Interviewer: The target is an anti-sigma factor antagonist from Ilumatobacter, possibly just one domain: MDHQSDPSVDDLSVEADGNRLLVRGEIDAHTAPRLGQALEAIDGDVVLDLSETDFVDSSGLRVLVQHHQAFAARNSSMVIADPSSPVERVFELSSLDDFFDIRHS

The starting binder is a nanobody: EVQLVESGGGLVQAGDSLRLSCTASGRTSNIYSIAWFRQAPGKEREFVSVINWKDGTADYADSVRGRFSISADSAKNTVYLQMNSLKPEDTAVYYCAVDLVFEDGLSEDELDYQHWGQGTQVTVSS

The two are predicted to dock like this:
């Protein structure tokens, strides 16, 4: 009998197409380091597509804030594209909606 | 939509005291900590002091420890920096900054702060 316990940390995927990162799933304390590593691998500007991101907690917000500032410090930009409704609400409730560079298509 | 306004800067002599204020407005319910940073001409911006908004715990850069004191009046959404025994090397533009994200607070890293004031000039003549 196969008993599988699948921790939620595996619910994040980050797919790169050049400098566009498509993030699926949840950004939380378990998965945020993986997103940070993907962001650190990008040279120049990044477009972070959050249209399939279902959830962001405070650990995820910290990674997003730190990388936004890190891109800016090297004269580059992190653009957040099409955040899902739950994610956009988290930004608004945390007063970060006017901090990030958010673009809607 | 958090706005920060510093005040209290000026020209003083070595050994004098000054008190800086930083007043927050807008969506202030999410503030975890408020910090002071400073930037002298030709130098990088450096950490000065930070206070946890909820419990009042404070931390200081070594260069100001024992001379500067940070405090908060949450009823007025204001943080104060009392600067005693000022030295010419304290000459700088002083900025306050707000942390909306880090629940534990007290970061010395300017990248952990999302909104910044325009700054207030402190000049200490010898």
């Amino acid at each position: 009998m196969d008993h599988q316990s699948d921790p939620s940390v595996d619910d994040l995927s980050v797919e790169a197409d050049g400098n566009r990162l498509l993030v699926r799933g949840e950004i939380d304390a378990h998965t945020a380091p993986r997103l940070g590593q993907a962001l650190e691998a990008i040279d120049g500007d990044v477009v972070l597509d959050l249209s399939e991101t279902d959830f962001v907690d405070s650990s995820g917000l910290r990674v997003l804030v730190q990388h936004h500032q890190a891109f800016a410090a090297r004269n580059s930009s992190m653009v957040i594209a099409d955040p899902s409704s739950p994610v956009e609400r988290v930004f608004e409730l945390s007063s970060l909606d006017d901090f990030f560079d958010i673009r809607h298509s | 939509e958090v706005q920060l306004v510093e005040s209290g800067g000026g020209l003083v002599q070595a050994g004098d005291s000054l008190r800086l204020s930083c007043t927050a407005s807008g969506r202030t319910s999410n503030i975890y900590s408020i910090a002071w940073f400073r930037q002298a001409p030709g130098k990088e911006r450096e950490f000065v002091s930070v206070i946890n908004w909820k419990d009042g715990t404070a931390d200081y850069a070594d260069s100001v420890r024992g001379r500067f004191s940070i405090s908060a009046d949450s009823a007025k959404n204001t943080v104060y920096l009392q600067m005693n025994s000022l030295k010419p090397e304290d000459t700088a533009v002083y900025y306050c900054a707000v942390d909306l994200v880090f629940e534990d607070g007290l970061s010395e890293d300017e990248l952990d702060y999302q909104h910044w004031g325009q700054g207030t000039q402190v000049t200490v003549s010898s």

How does it sit?

Designer: It has no reliably predicted position. All structures and binding changes here are computed, not measured. Numbering is sequential along each chain, not by antibody convention.

Interviewer: The first candidate changes the binder's Glu103 to His in CDR3, the third binding loop, with no established contacts to lose. Any benefit?

Designer: Yes, a large predicted benefit, making this the running best. The binder settles, with His103 against the target's Arg62. The contacts alone don't explain why histidine outdoes glutamate.

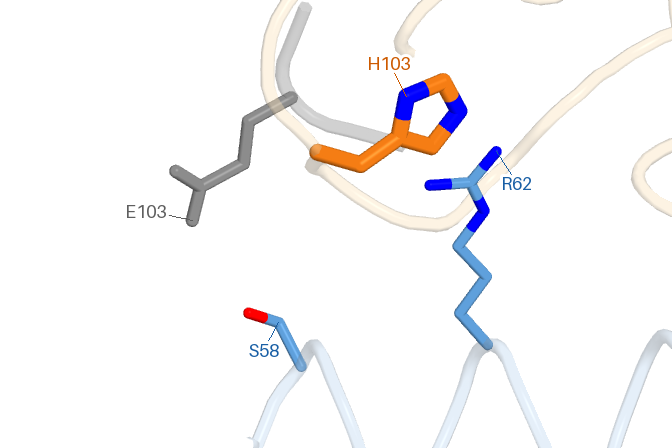
Glu103 to His near target Ser58 and Arg62, with old side chain gray, new orange and target residues blue. Each close-up shows one of several predicted models, with close polar atoms joined by dashes; the text follows the consensus of the predictions, so the two can differ.

Interviewer: In CDR1, Asn30 hydrogen-bonds to the target's Ser95 and Leu93 backbone and touches Ser94. CDR3's Gln114 lies against target Val65, Leu96 and Phe99. Does changing both to Tyr improve binding, or is it a liability?

Designer: A large predicted liability, with no dependable placement left. Either ring may be too bulky.

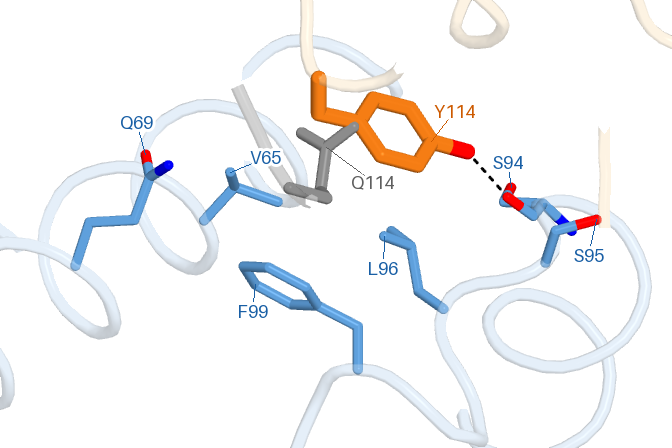
Gln114 to Tyr near target Val65, Leu96 and Phe99.

Interviewer: CDR3's Leu100 touches target Ser95 and Leu96. Tell me whether Leu100 to Phe affects binding.

Designer: It seems to: predicted binding improves, and we keep it. Phe100 retains only Ser95, and binder His115 loosens from target Phe99, so the contacts don't explain the gain.

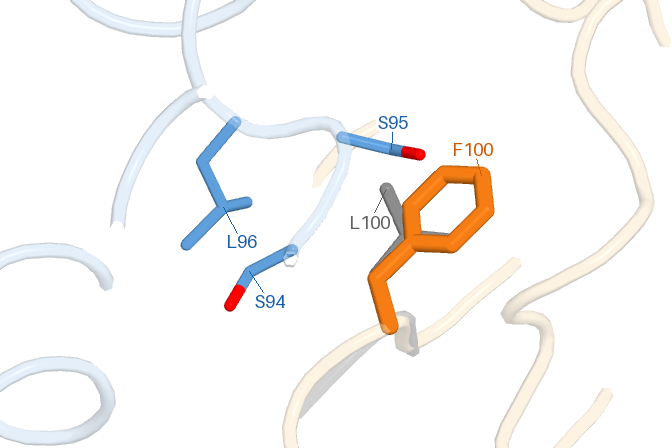
Leu100 to Phe near target Ser95 and Leu96.

Interviewer: Binder Ser33 and Lys54, in CDR1 and CDR2, make no lasting contact; CDR3's Leu111 covers target Gln66, Gln69 and Ala70. True or false: Ser33 to Ala, Lys54 to Arg and Leu111 to Tyr would boost affinity.

Designer: False; predicted affinity drops. Ala33 and Arg54 remain uninvolved, while Tyr111 keeps Gln69 and Ala70 but loses Gln66. That may matter, though no mutation is isolated.

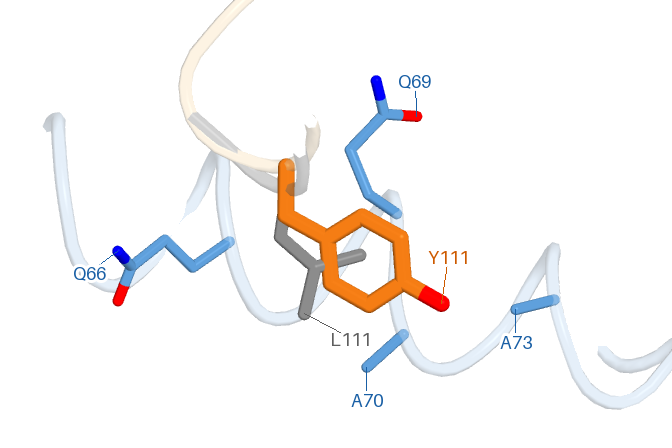
Leu111 to Tyr near target Gln66, Gln69 and Ala70.

Interviewer: In CDR3, Phe100 touches target Ser95, Ser107 grazes Arg62, and Asp112 salt-bridges Arg62 and hydrogen-bonds to Gln66. Suppose we introduce Phe100 to Ile, Ser107 to Asp and Asp112 to Asn?

Designer: Predicted binding weakens sharply, and the placement becomes uncertain. Asparagine lacks the charge for that salt bridge, one possible cause.

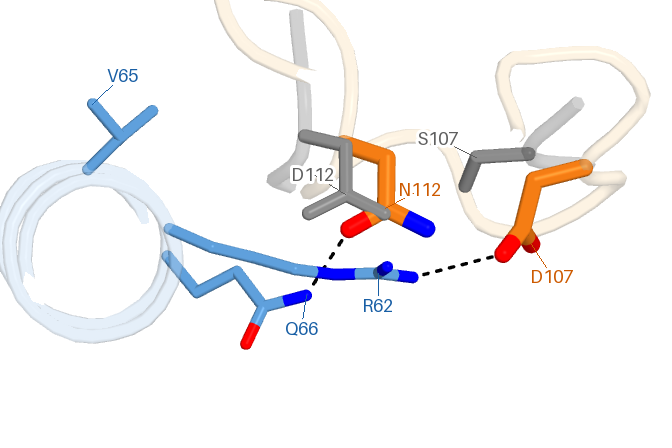
Asp112 to Asn and Ser107 to Asp near target Arg62 and Gln66.

Interviewer: CDR1's Arg27 salt-bridges target Asp97 and Asp98, touches Ser95 and hydrogen-bonds to Glu92's backbone. CDR3's Val101 nestles against target Ser58, Leu61 and Arg62. Do Arg27 to Ala, Val101 to Trp and Asp112 to Thr help or hurt?

Designer: They hurt greatly in the prediction, leaving no settled complex. Two charged partners disappear, and tryptophan may overfill valine's space.

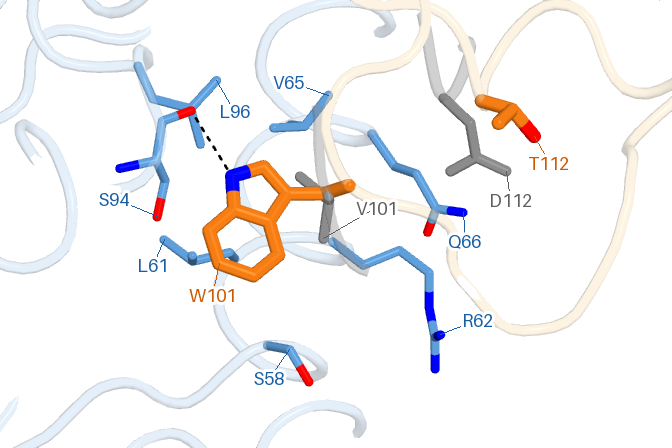
Val101 to Trp and Asp112 to Thr near target Leu61, Arg62 and Gln66.

Interviewer: In CDR3, Asp109 brushes target Gln66, and Tyr113's backbone hydrogen-bonds to Gln69. Any benefit from Asp109 to Thr with Tyr113 to Arg?

Designer: None; it's a large predicted liability, without a trustworthy position. Arginine could make the same backbone bond, so perhaps the ring supports the loop.

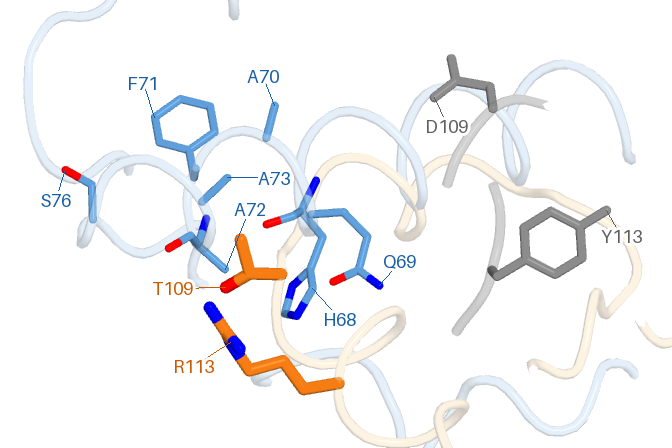
Tyr113 to Arg and Asp109 to Thr, overlaid on the earlier pose, near target Gln69 and Ala73.

Interviewer: Does pairing Tyr113 to Arg with Leu111 to Tyr, both beside target Gln69, improve binding or weaken it?

Designer: Predicted binding is far weaker, again without clear docking. Suspicion falls on the shared Arg113, since Tyr111 has appeared in a docked candidate.

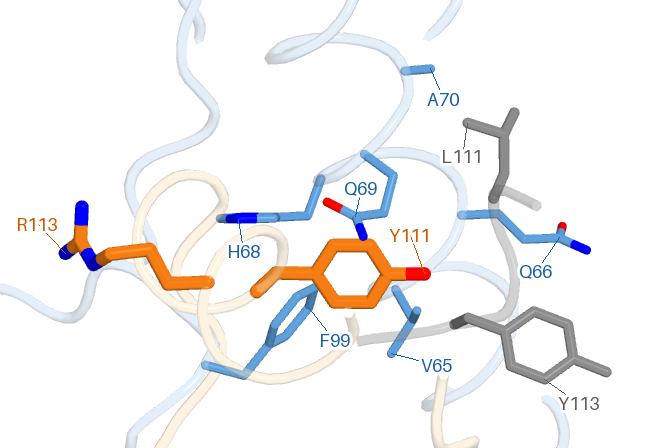
Leu111 to Tyr and Tyr113 to Arg, overlaid on the earlier pose, near target Gln66 and Gln69.

Interviewer: Arg27 pairs with the target's two aspartates, and CDR3's His115 skims target Asp98 and Phe99. Tell me whether Arg27 to Tyr with His115 to Asn affects binding.

Designer: It seems to: predicted binding falls steeply, with no reliable arrangement. Uncharged tyrosine probably suits that acidic loop poorly.

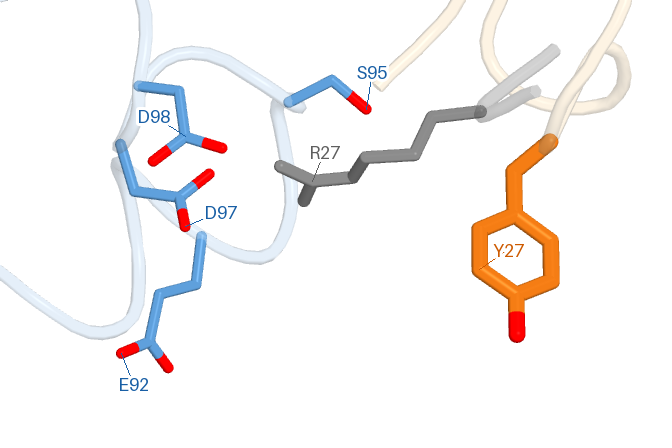
Arg27 to Tyr near target Asp97 and Asp98.

Interviewer: Phe100 meets target Ser95, and Leu111 covers Gln66, Gln69 and Ala70. True or false: Phe100 to Pro with Leu111 to Ser would raise affinity.

Designer: False; predicted affinity plunges and the position is unresolved. Proline may distort CDR3, and serine offers little packing surface.

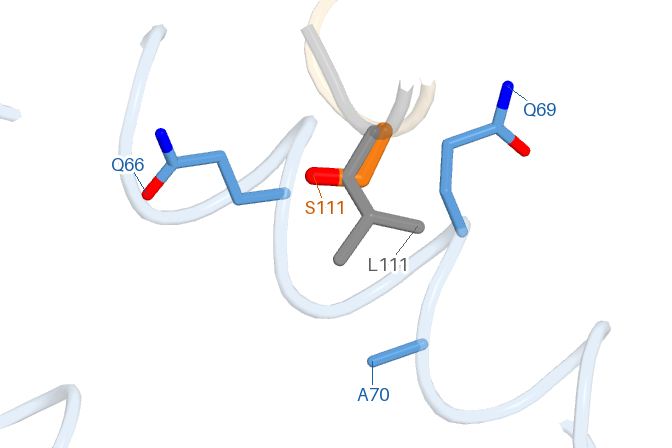
Leu111 to Ser, overlaid on the earlier pose, near target Gln66, Gln69 and Ala70.

Interviewer: Suppose we make Arg27 to Ile by the target's aspartates, Val101 to Ala by its Leu61, and His115 to Leu by its Phe99?

Designer: Binding is expected to weaken greatly, with no convincing placement. Isoleucine cannot form salt bridges, and alanine may leave a gap.

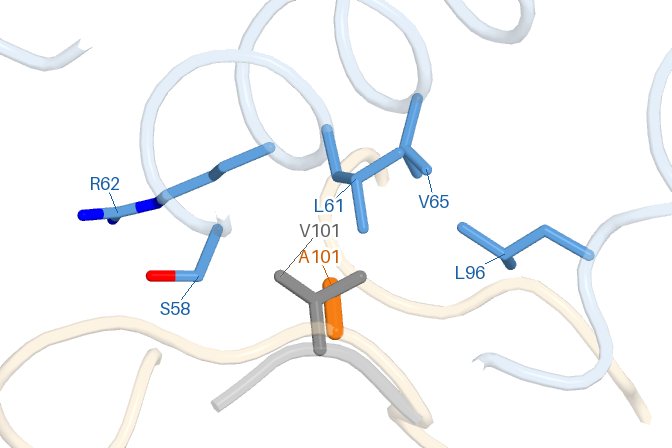
Val101 to Ala, overlaid on the earlier pose, near target Ser58, Leu61 and Arg62.

Interviewer: Arg27 and Asp112 hold their salt bridges, and CDR3's Phe102 makes a backbone hydrogen bond to target Ser58. Do Arg27 to Ala, Phe102 to Leu and Asp112 to Asn help or hurt?

Designer: They hurt predicted binding badly, though the binder stays docked. Leu102 keeps its bond. Ala27 loses all steady contact, while Asn112 still touches Arg62 and hydrogen-bonds to Gln66, without the salt bridge. Lost charge pairing is the likeliest cause.

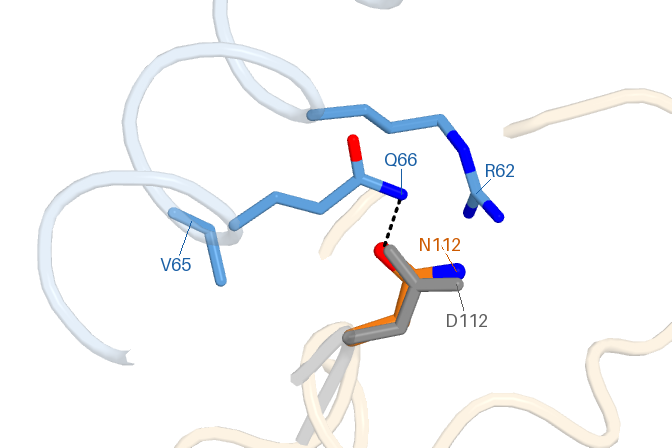
Asp112 to Asn near target Arg62 and Gln66.

Interviewer: His103 rests on target Arg62, Leu111 covers its helical patch, and Lys54 has no steady partner. Any benefit from Lys54 to Arg, His103 to Asp and Leu111 to Tyr?

Designer: Yes, a predicted benefit; all three join the running best. Asp103 salt-bridges Arg62, Tyr111 covers Gln66, Gln69 and Ala70, and Arg54 stays uninvolved. Binder His115 regains target Phe99, and a like-charge encounter between binder Glu1 and target Asp98 disappears. The other two mutations appeared in a weaker candidate, so Asp103 plausibly helps. Charge can't be everything, given the starting glutamate there.

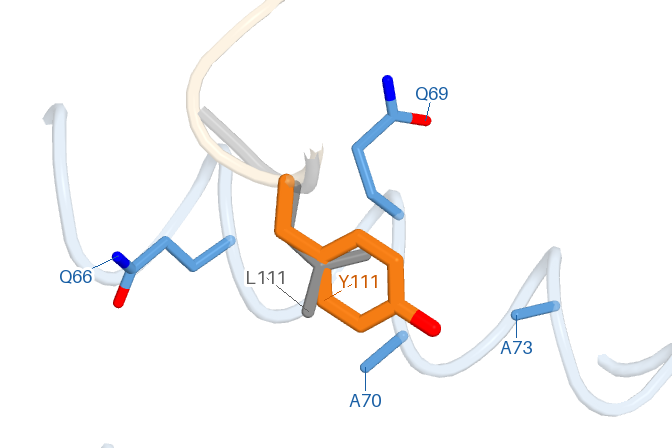
Leu111 to Tyr near target Gln66, Gln69 and Ala70.

Interviewer: Asn30 hydrogen-bonds to target Leu93 and Ser95; Gln114 meets Val65, Leu96 and Phe99. Is Asn30 to Gln with Gln114 to Trp an improvement or a liability?

Designer: A large predicted liability, with no firm placement. As with the tyrosines, both positions grow, suggesting at least one is cramped.

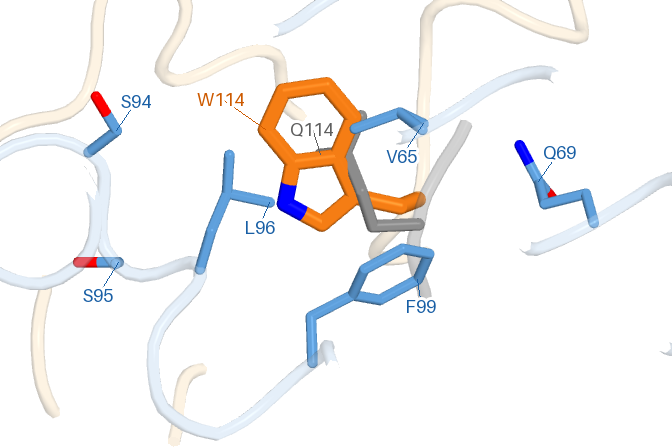
Gln114 to Trp near target Val65, Leu96 and Phe99.

Interviewer: Tyr113 contacts target Gln69 through its backbone. Tell me whether Tyr113 to Pro alone affects binding.

Designer: It seems to: predicted binding collapses, along with the defined position. Proline restricts the backbone and lacks an amide hydrogen. Like arginine, it also removes the aromatic ring, which may shape the loop.

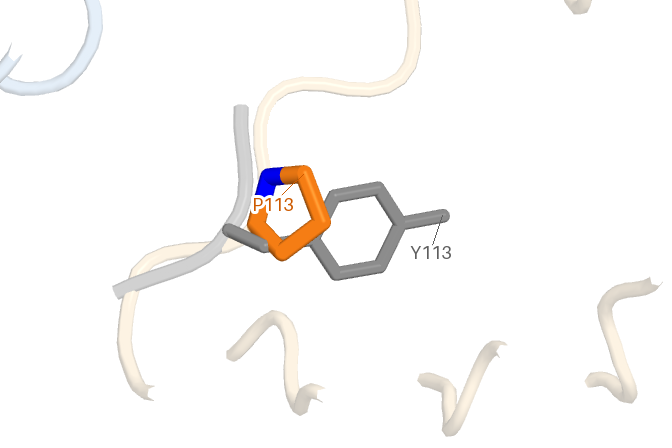
Tyr113 to Pro, overlaid on the earlier pose, with no target residue close enough to draw.

Interviewer: Phe102 now only grazes target Ser58, and Asp109 brushes Gln66. True or false: Phe102 to Ala with Asp109 to Asn would boost affinity.

Designer: True, predicted affinity rises, and both are kept. Each contact stays marginal, and binder Arg27 loses its bond to target Glu92, so the contacts leave this gain unexplained.

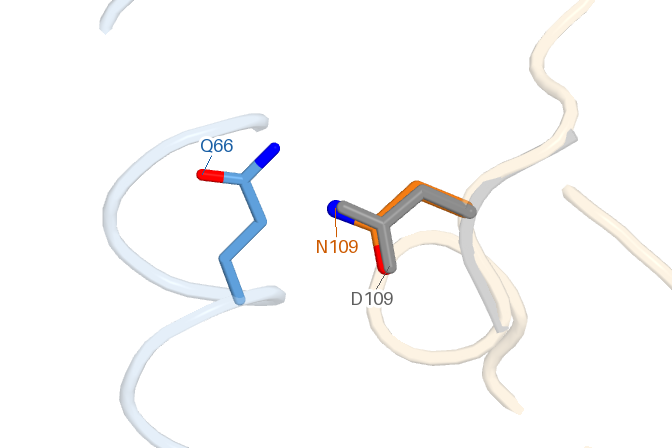
Asp109 to Asn near target Gln66.

Interviewer: Arg27 pairs with target Asp97 and Asp98, while CDR3's Asp99 and Asp103 salt-bridge Arg62. Suppose we introduce Arg27 to Asp, Asp99 to Glu and Asp103 to Thr?

Designer: Predicted binding weakens greatly. Asp27 merely skims Ser95, Glu99 keeps its salt bridge, and Thr103 touches Arg62 with a hydrogen bond instead. Backbone bonds vanish from binder Glu1 to target Asp98, and from binder Val101 and Asp112 to Arg62. Reversing the charge beside an acidic loop probably contributes.

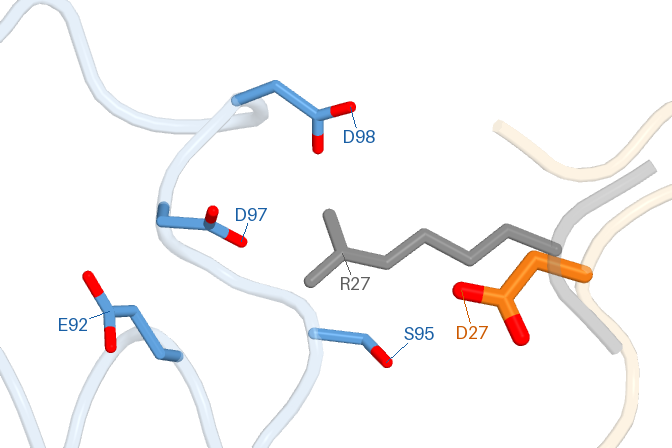
Arg27 to Asp near target Ser95, Asp97 and Asp98.

Interviewer: Tyr111 covers target Gln66, Gln69 and Ala70. Does Tyr111 to Trp help or hurt?

Designer: It hurts predicted binding. Trp111 keeps Gln69 and reaches Ala73 but leaves Gln66 and Ala70, and binder Asp112 stops packing against Gln66. The larger ring seems to fit further along the helix, at its neighbor's expense.

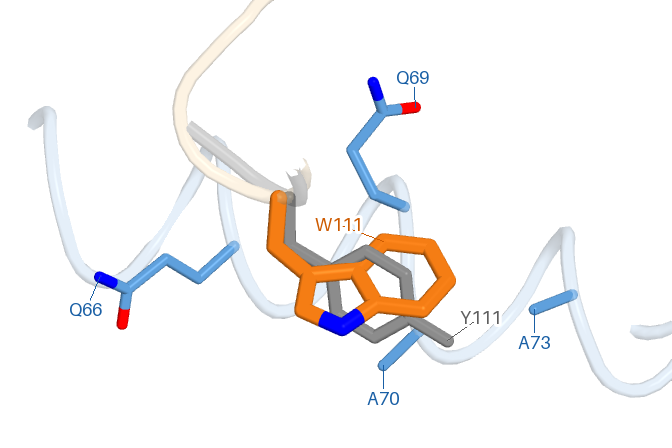
Tyr111 to Trp near target Gln66, Gln69, Ala70 and Ala73.

Interviewer: Which design is best overall?

Designer: The one combining Lys54 to Arg, Leu100 to Phe, Phe102 to Ala, Glu103 to Asp, Asp109 to Asn and Leu111 to Tyr. It docks confidently, with predicted binding far above the start: EVQLVESGGGLVQAGDSLRLSCTASGRTSNIYSIAWFRQAPGKEREFVSVINWRDGTADYADSVRGRFSISADSAKNTVYLQMNSLKPEDTAVYYCAVDFVADDGLSENEYDYQHWGQGTQVTVSS

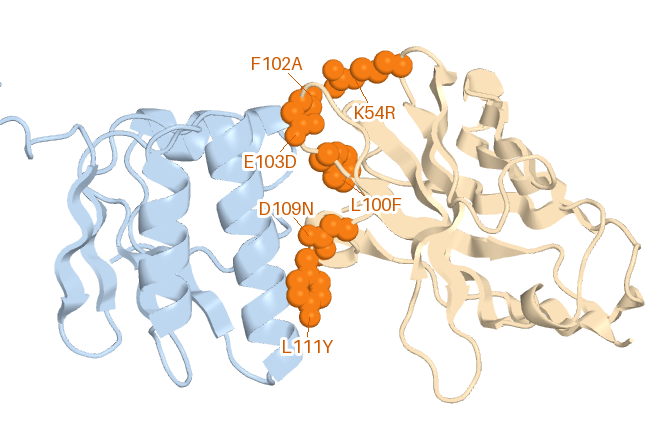
The final complex, target pale blue and binder pale orange, with side chains changed from the start as orange spheres.

Interviewer: What does this target want from a binder?

Designer: The predictions favor complementary charges: binder aspartates at 99, 103 and 112 around the target's helical Arg62, and binder Arg27 against loop residues Asp97 and Asp98. They favor Phe100 and Asn30 at target Ser95, compact Val101 against Leu61, Tyr111 across Gln66, Gln69 and Ala70, and Gln114 against Val65, Leu96 and Phe99.

They disfavor proline at 113 and tryptophan at 111. On less certain evidence from combined mutations, they also disfavor losing the charge at 27 or 112, arginine at 113, resizing 101, and enlarging 30 and 114.